The starting design is an 89-residue helical minibinder, modelled against the endoribonuclease YbeY from an Anaerolineae bacterium.

Target sequence: MITVKKTISLPIQEWRSYKATLAQAAKATLAAISSKEKGDITLVLSNDAQIRSLNHQFRGIDSPTDVLSFNIDEFNPQSGRKYLGDVIISIERAEEQARSAAHPLTAELALLTVHGILHLCGYDHDQPADRAQMWALQKAILSSLGIDLPFPNG

Starting binder: MTIEEIYDLYVRTRGDVREAVRELAEYLRERGKTKEADFLERVAEKKLAQIMENADPGALAFIFLLLAVRFADPLGVDSDDLDPPSYFQ

A model of the two together, with the target as the first chain:
Amino acid sequence: MITVKKTISLPIQEWRSYKATLAQAAKATLAAISSKEKGDITLVLSNDAQIRSLNHQFRGIDSPTDVLSFNIDEFNPQSGRKYLGDVIISIERAEEQARSAAHPLTAELALLTVHGILHLCGYDHDQPADRAQMWALQKAILSSLGIDLPFPNG
Amino acid sequence: MTIEEIYDLYVRTRGDVREAVRELAEYLRERGKTKEADFLERVAEKKLAQIMENADPGALAFIFLLLAVRFADPLGVDSDDLDPPSYFQ
């Protein structure tokens, strides 16, 4: 089950679009790494101030970041699936990155969602081989959503 | 339990996430949802074990709301917001 929340105020039409984008990206990611789409995830669209506080409290890093993943991996009796964890996204970082990359904000939000979920699932980009695998998965998933981006995301 | 009742629980426990989780788990057990209460407590323990000491009250409120969101009454009109009410400290 994909749960999508926000901690920011948004016009209703923008929120509906972003919520759909996050949910679709999450479902596509789970389908790509599991033939049965198994797992519960909470996605939260937030801002720099909140994500900075969380980054500090969980990671010891007092600065904003574009995405944080909190891995849980506990059985959820309500759904009969594993609760994989939470992915928190800063809309301000997403806006900055979308502008810098010259693509729509919704494409960036999809990218960050895919990236955050792959991290929840144990993918990594610290080593060249792991980085290449993660980038290939991200590209394939985004392509399945009609999003064709030419770059790695760090 | 509505998202508003969850907010009220957090305020009543004075922002003590462990106590708020304990009360939410008891609420679930009183209603025969023991597996759900156990799940809540396991998830809460994992999240709280990852926290730096002297956690910021705003971060603690957010952590509690992330834990509790799965138990909010879906009959609420708009449950998409996790931003705690201004009476959170």
């Amino acid at each position: 089950m994909i749960t999508v929340k926000k901690t920011i105020s948004l016009p209703i039409q923008e929120w509906r679009s972003y919520k759909a984008t996050l949910a679709q990206a999450a479902k596509a990611t789970l389908a790509a790494i599991s033939s049965k789409e198994k797992g519960d995830i909470t996605l939260v669209l937030s801002n720099d101030a909140q994500i900075r506080s969380l980054n500090h409290q969980f990671r010891g890093i007092d600065s904003p970041t574009d995405v944080l993943s909190f891995n849980i991996d506990e059985f959820n009796p309500q759904s009969g699936r594993k609760y994989l964890g939470d992915v928190i996204i800063s809309i301000e970082r997403a806006e900055e990155q979308a502008r810098s990359a010259a693509h729509p904000l919704t494409a960036e939000l999809a990218l960050l969602t895919v990236h955050g979920i792959l991290h929840l699932c144990g993918y990594d980009h610290d080593q060249p081989a792991d980085r290449a695998q993660m980038w290939a998965l991200q590209k394939a998933i985004l392509s399945s959503l009609g999003i064709d981006l030419p770059f790695p995301n760090g | 339990m509505t998202i508003e009742e969850i907010y009220d629980l957090y305020v009543r426990t004075r922002g003590d996430v462990r106590e708020a989780v304990r009360e939410l788990a008891e609420y679930l057990r009183e209603r025969g949802k023991t597996k759900e209460a156990d799940f809540l407590e396991r998830v809460a323990e994992k999240k709280l074990a990852q926290i730096m000491e002297n956690a910021d009250p705003g971060a603690l409120a957010f952590i509690f709301l992330l834990l509790a969101v799965r138990f909010a009454d879906p009959l609420g009109v708009d449950s998409d917001d996790l931003d705690p009410p201004s009476y959170f400290q």

The binder's third helix lies along the target's stretch from Ile72 to Gln78. Its fourth helix covers a patch that includes target Val44, Leu54 and Ile88, and its tail runs beside target Lys5 to Thr7. All structures and binding outcomes here are computed, not measured.

## Position 81

What happens when binder Asp81, salt-bridged to target Lys6, becomes Trp?

Predicted binding is unchanged. The indole lies along target Lys6 to Ser9, perhaps making up for the lost charge pair. The starting design remains the current lead.

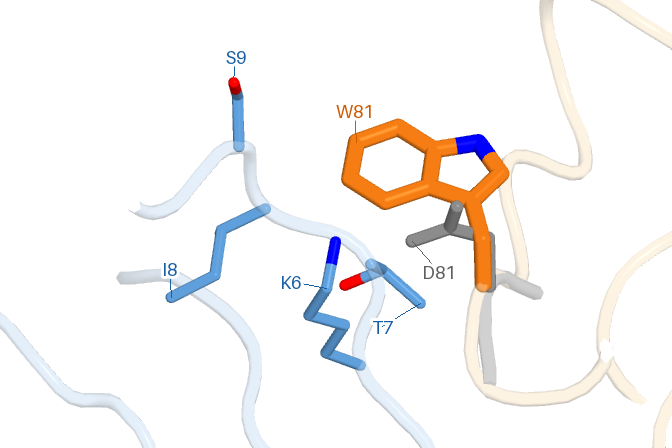
Asp81 to Trp beside target Lys6 to Ser9, with the old side chain gray, the new one orange and target residues blue. Throughout, dashed lines are the polar contacts of just the one model drawn; the text goes by what most predictions agree on, which may be fewer bonds.

## Positions 51 and 59

Binder Ile51 touches target Phe58, and binder Ala59 touches target Gln57. What do Ile51 to Thr and Ala59 to Ile do?

Computed binding holds level. Thr51 keeps its partner and Ile59 also reaches target Ser53 and Leu54, but binder Asp56 loses its hydrogen bonds, so the changes may cancel.

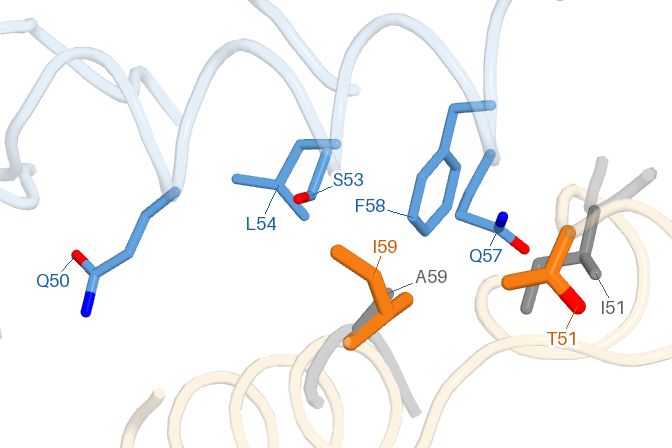
Ala59 to Ile and Ile51 to Thr near target Ser53, Leu54, Gln57 and Phe58.

## Positions 46, 66 and 70

Binder Lys46 pairs with target Glu74, binder Leu66 grazes target Val44, and binder Arg70 hydrogen-bonds to target Thr42. How does a mutant with Lys46 to Arg, Leu66 to Glu and Arg70 to Lys fare?

It performs about the same in silico. Both basic replacements preserve their contacts. Glu66 rests on target Val44, close to the like-charged Asp86, with no evident net cost.

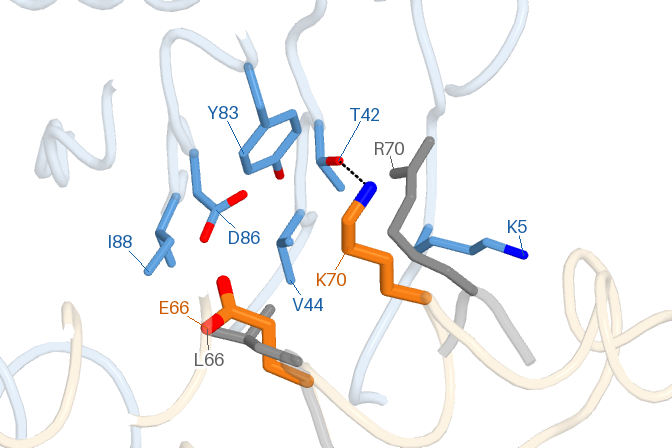
Arg70 to Lys and Leu66 to Glu near target Thr42, Val44, Tyr83 and Asp86, with the old binder overlaid on the new pose.

## Position 81 again

What does Asp81 to Ala do, in place of the salt bridge to target Lys6?

It leaves predicted binding where it was. Alanine hardly reaches the lysine, suggesting that this bridge contributes little.

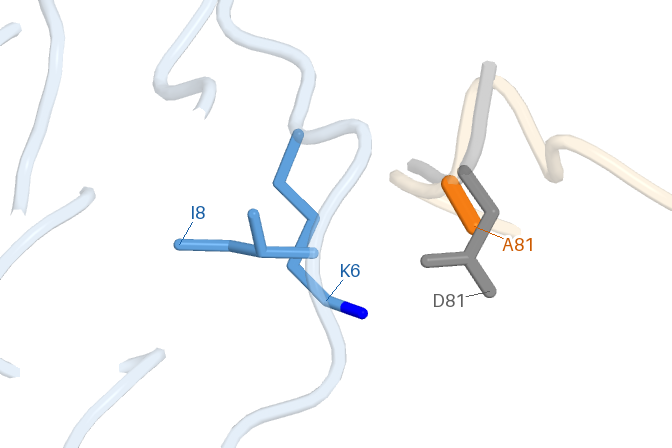
Asp81 to Ala beside target Lys6 and Ile8.

## Positions 52, 62 and 71

Binder Met52 meets target Gln57, binder Phe62 sits among target Thr7, Val44, Leu54 and Ile88, and binder Phe71 brushes target Gln78. What follows from Met52 to Gln, Phe62 to Pro and Phe71 to Leu?

The modelled interface is no better or worse, although the pose shifts. Gln52 keeps a backbone hydrogen bond to target Gln57, Pro62 touches target Ser53 and Leu54, and Leu71 has no steady partner. New tail contacts may offset the missing ring at 62.

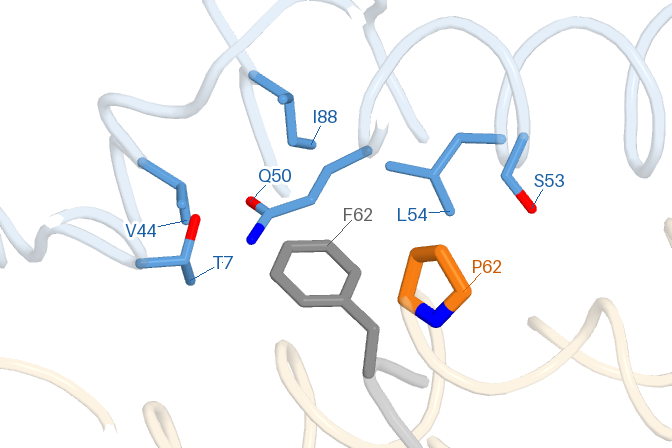
Phe62 to Pro among target Thr7, Val44, Ser53, Leu54 and Ile88.

## Positions 36, 39 and 62

Binder Glu36 touches target Gln78, while binder Phe39 covers target Glu74 to Pro77 and Tyr83. What if Glu36 becomes Gln and Phe39 becomes Leu, while Phe62, over target Leu54 and Ile88, becomes Trp?

Predicted binding is reduced. Leu39 retains only target Glu74 and Asn76, Gln36 makes little contact, and Trp62 trades target Ile88 for Ser46. Losing the broad ring at 39 is a plausible cause, though it is not isolated.

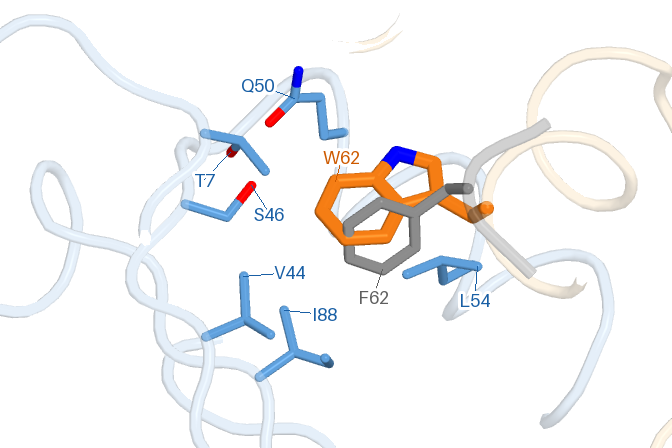
Phe62 to Trp among target Thr7, Val44, Ser46, Leu54 and Ile88.

## Positions 39, 56 and 63

Binder Phe39 lies against target Phe75, binder Asp56 hydrogen-bonds to target Ser53 and Gln57, and binder Ile63 touches target Phe58. Where do Phe39 to Val, Asp56 to Tyr and Ile63 to Ser lead?

Computed binding drops sharply. The mutant cannot be placed reliably on the target, so its contacts are unknown. Shrinking two nonpolar side chains may remove too much packing.

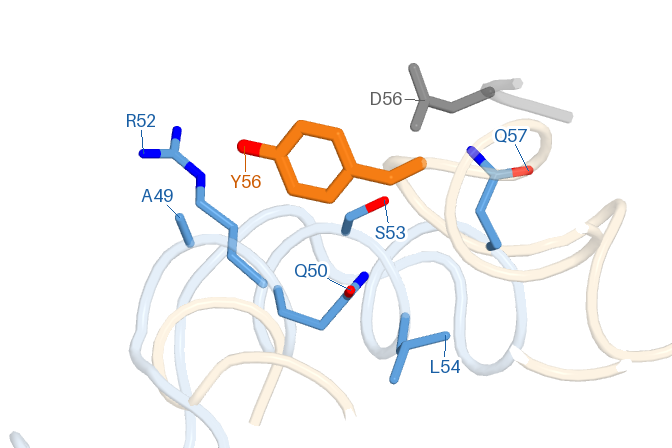
Asp56 to Tyr near target Ser53 and Gln57, with the mutant overlaid on the earlier pose.

## Position 51

Binder Ile51 sits in a loop against target Phe58. What does Ile51 to Leu do?

The modelled interface improves, and this mutant becomes the current lead. Leu51 touches the same ring, while binder Lys47 and Gln50 now reach target Phe70. Moving the side chain's branch away from the backbone may let this region settle differently.

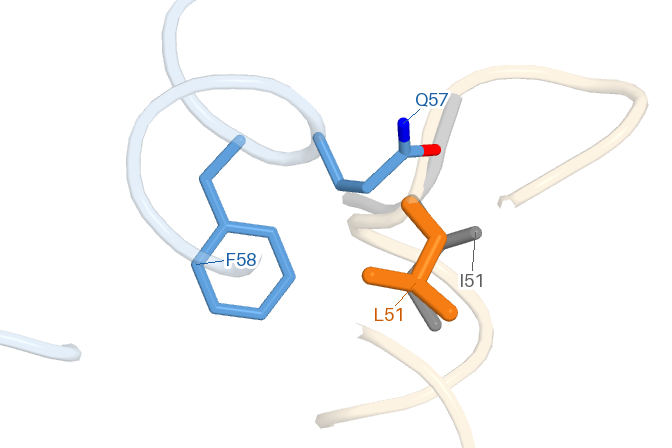
Ile51 to Leu beside target Gln57 and Phe58.

## Positions 46, 79 and 88

Binder Lys46 bonds to target Glu74 and the Ile72 backbone, binder Ser79 skims target Lys5, and binder Phe88 makes a backbone hydrogen bond to target Gln50. What comes of Lys46 to Met, Ser79 to Trp and Phe88 to Asn?

The mutant underperforms in silico. Trp79 gains contact with target Lys5 and Lys6, but Asn88 loses its bond. Met46 still packs yet forms neither of lysine's polar links, a possible source of the loss.

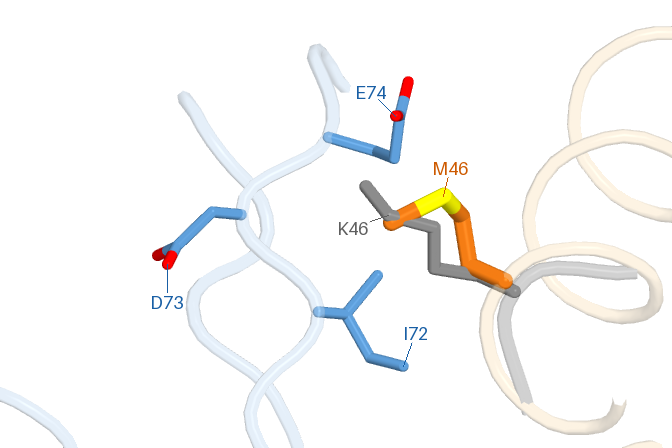
Lys46 to Met beside target Ile72, Asp73 and Glu74.

## Positions 35, 47 and 84

Binder Lys35 touches target Pro77, binder Lys47 pairs with target Asp86, and binder Pro84 meets target Thr7 and Ile8. How do Lys35 to Phe, Lys47 to Asp and Pro84 to Val play out?

This mutant is predicted to bind far more weakly. Phe35 keeps its partner, Val84 loses target Ile8, and Asp47 makes almost no contact. An acid near target Asp86 is probably unfavorable, though the other edits may contribute.

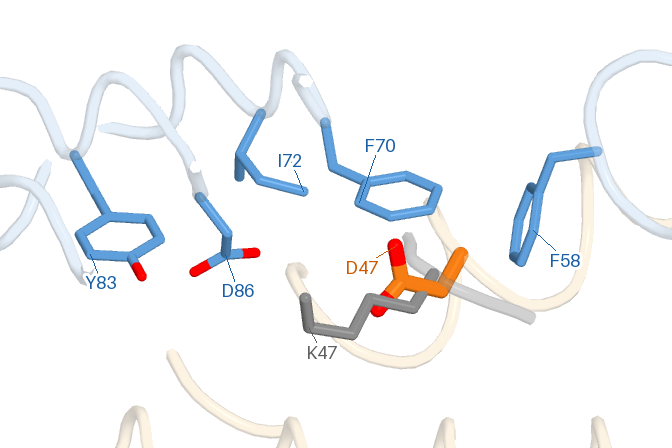
Lys47 to Asp near target Phe58, Phe70, Ile72 and Asp86.

## Positions 47 and 60

Besides pairing with target Asp86, binder Lys47 rests on target Phe70 and Ile72, while binder Leu60 has no steady partner. What if both become Tyr?

Computed binding goes up, and both edits join the current lead. Tyr47 lies against target Phe58 and Phe70 and hydrogen-bonds to Asp86, suiting an aromatic patch with an acidic edge. Tyr60 makes no lasting contact, but an indirect effect cannot be excluded.

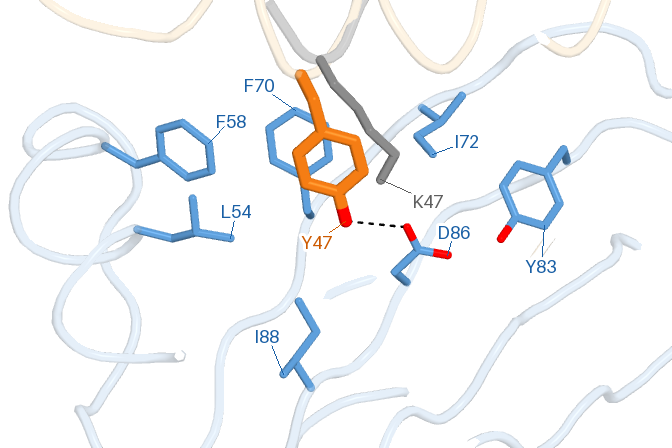
Lys47 to Tyr among target Phe58, Phe70, Ile72 and Asp86.

## Position 52

Binder Met52 now touches target Gln57 and Arg59. What does Met52 to Arg bring?

Predicted binding stays the same. Arg52 makes a backbone hydrogen bond to target Gln57 in place of that packing, apparently an even trade.

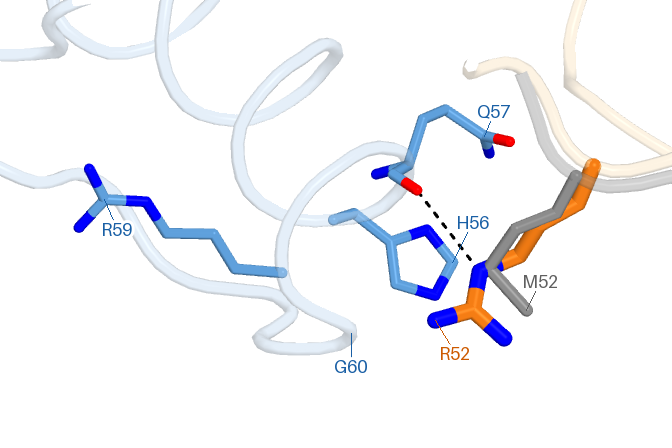
Met52 to Arg near target Gln57 and Arg59.

## Positions 63 and 69

Binder Ile63 rests on target Leu54, and binder Val69 on target Lys5 and Thr7. What is the effect of Ile63 to Trp and Val69 to Asp?

The modelled interface deteriorates greatly. Trp63 finds no stable contact, and Asp69 pairs with target Lys5 but leaves Thr7. The new salt bridge seems a poor substitute for close nonpolar packing.

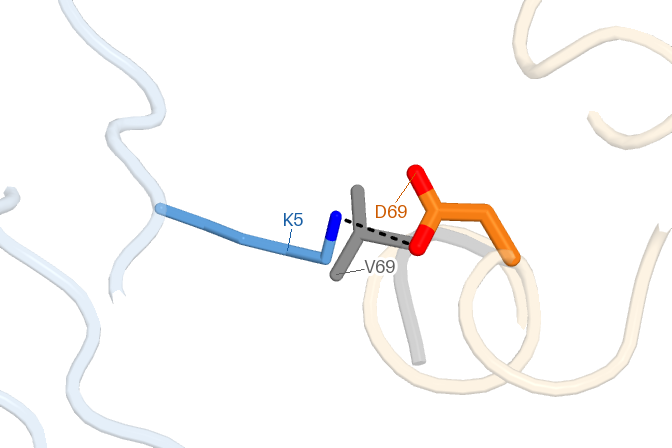
Val69 to Asp beside target Lys5, with the old binder overlaid on the new pose.

## Positions 39 and 81

Binder Phe39 covers target Phe75 to Pro77 and Tyr83, and binder Asp81 now pairs with target Arg16. What about Phe39 to Arg with Asp81 to His?

Computed binding goes down. Arg39 pairs with target Glu74 but gives up most of the ring's packing, and binder Lys46 loses its own bridge to that glutamate. His81 only grazes target Lys6. Since 81 tolerated earlier edits, 39 is the likelier cause.

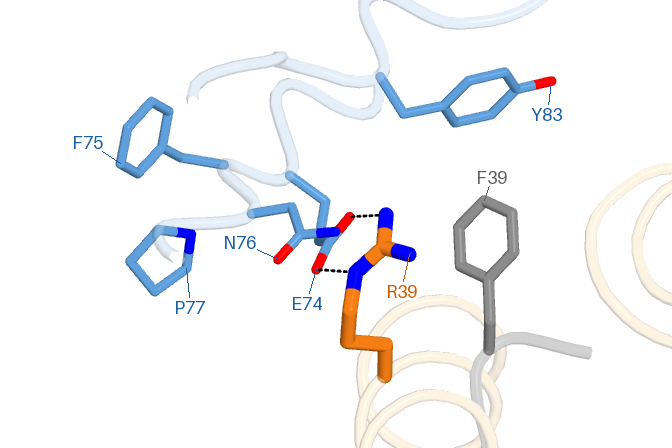
Phe39 to Arg beside target Glu74 to Pro77 and Tyr83.

## Positions 47, 66 and 89

Binder Tyr47 hydrogen-bonds to target Asp86, binder Leu66 sits on target Val44 and Ile88, and binder Gln89 hydrogen-bonds to target Ser9. How do Tyr47 to Phe, Leu66 to Tyr and Gln89 to Leu compare?

Predicted binding is greatly reduced. Phe47 keeps its aromatic neighbors, Tyr66 takes over the bond to target Asp86, and Leu89 loses contact. Binder Ile63 leaves target Leu54, so the bulkier Tyr66 may be unseating the helix.

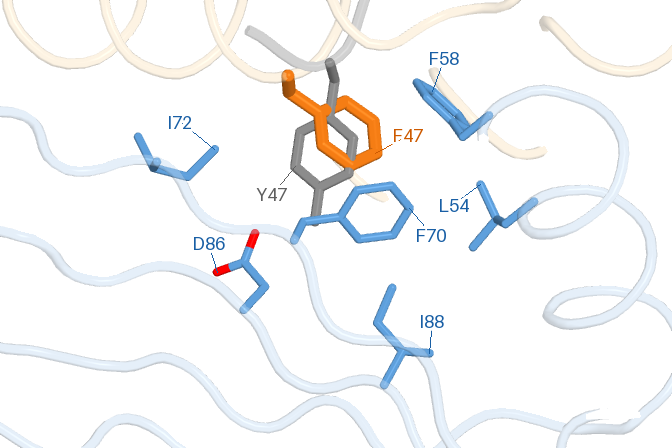
Tyr47 to Phe among target Phe58, Phe70 and Asp86.

## Positions 46, 69 and 81

Binder Lys46 pairs with target Glu74, binder Val69 touches target Lys5 and Thr7, and binder Asp81 pairs with target Arg16. What do Lys46 to Arg, Val69 to Ala and Asp81 to Glu do together?

The mutant underperforms badly in silico. Arg46 keeps its bridge, Glu81 switches to target Lys6, and Ala69 no longer reaches target Thr7. Arg46 and edits at 81 appeared in neutral mutants, which casts suspicion on the smaller side chain at 69.

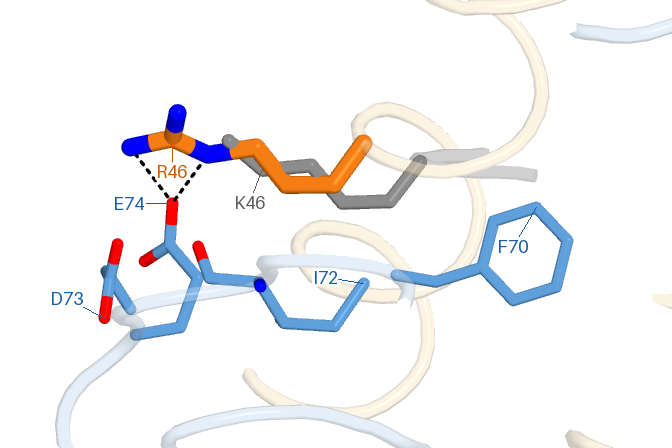
Lys46 to Arg near target Ile72 and Glu74.

## Positions 47, 52 and 74

Binder Tyr47 meets target Phe58, Phe70 and Asp86, binder Met52 touches target Gln57 and Arg59, and binder Pro74 brushes target Gln78. What results from Tyr47 to Ala, Met52 to Arg and Pro74 to Leu?

The mutant is predicted to bind more tightly, and all three edits are kept. Ala47 touches only target Phe70, Arg52 hydrogen-bonds to the target's Gln57 backbone, and Leu74 stays peripheral. Arg52 was neutral alone, and the contacts do not readily explain the gain. Leucine might make a more regular helix than proline.

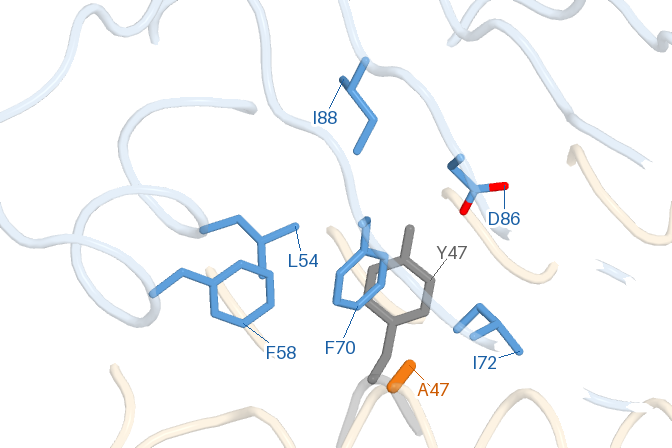
Tyr47 to Ala near target Phe58, Phe70 and Asp86.

## What the predictions favor

This last mutant is the best overall. It carries Ala47, Leu51, Arg52, Tyr60 and Leu74, and is predicted to bind far more tightly than the start, with a confidently modelled interface.

Final binder: MTIEEIYDLYVRTRGDVREAVRELAEYLRERGKTKEADFLERVAEKALAQLRENADPGAYAFIFLLLAVRFADLLGVDSDDLDPPSYFQ

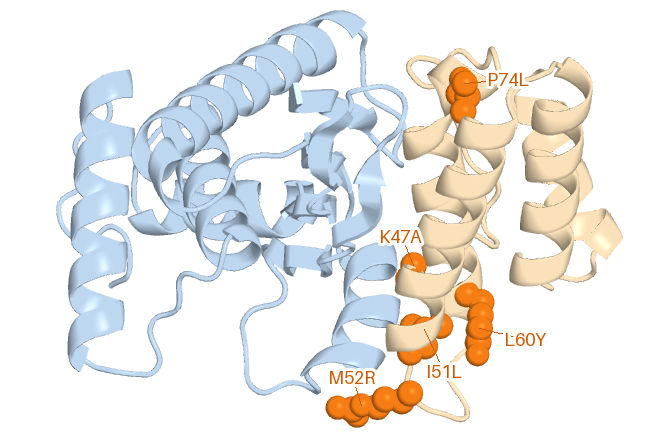
The final complex, with the target pale blue, the binder pale orange and side chains that differ from the start as orange spheres.

On the binder's third helix, the predictions favor an aromatic ring at 39, spread over target Glu74 to Pro77 and Tyr83, and basic side chains at 42 and 46 facing target Glu74. Position 47 accepts Lys, Tyr or Ala, so a bond from it to target Asp86 appears optional. In the following loop, Leu51 is the only edit that improves predicted binding on its own.

On the fourth helix, they favor medium-sized nonpolar side chains: Ile63 on target Leu54, Leu66 on target Val44 and Ile88, and Val69 on target Lys5 and Thr7. Binder Phe62 packs broadly here but may be replaceable. In the tail, binder Asp80 meets target Trp15 and Lys19, while 81 seems permissive.

The edits to avoid are losing the ring at 39 or the charge at 46, an acid at 47, Ser or Trp at 63, Tyr at 66, and Ala or Asp at 69. Each comes from a mutant with several edits, so these warnings are inferences.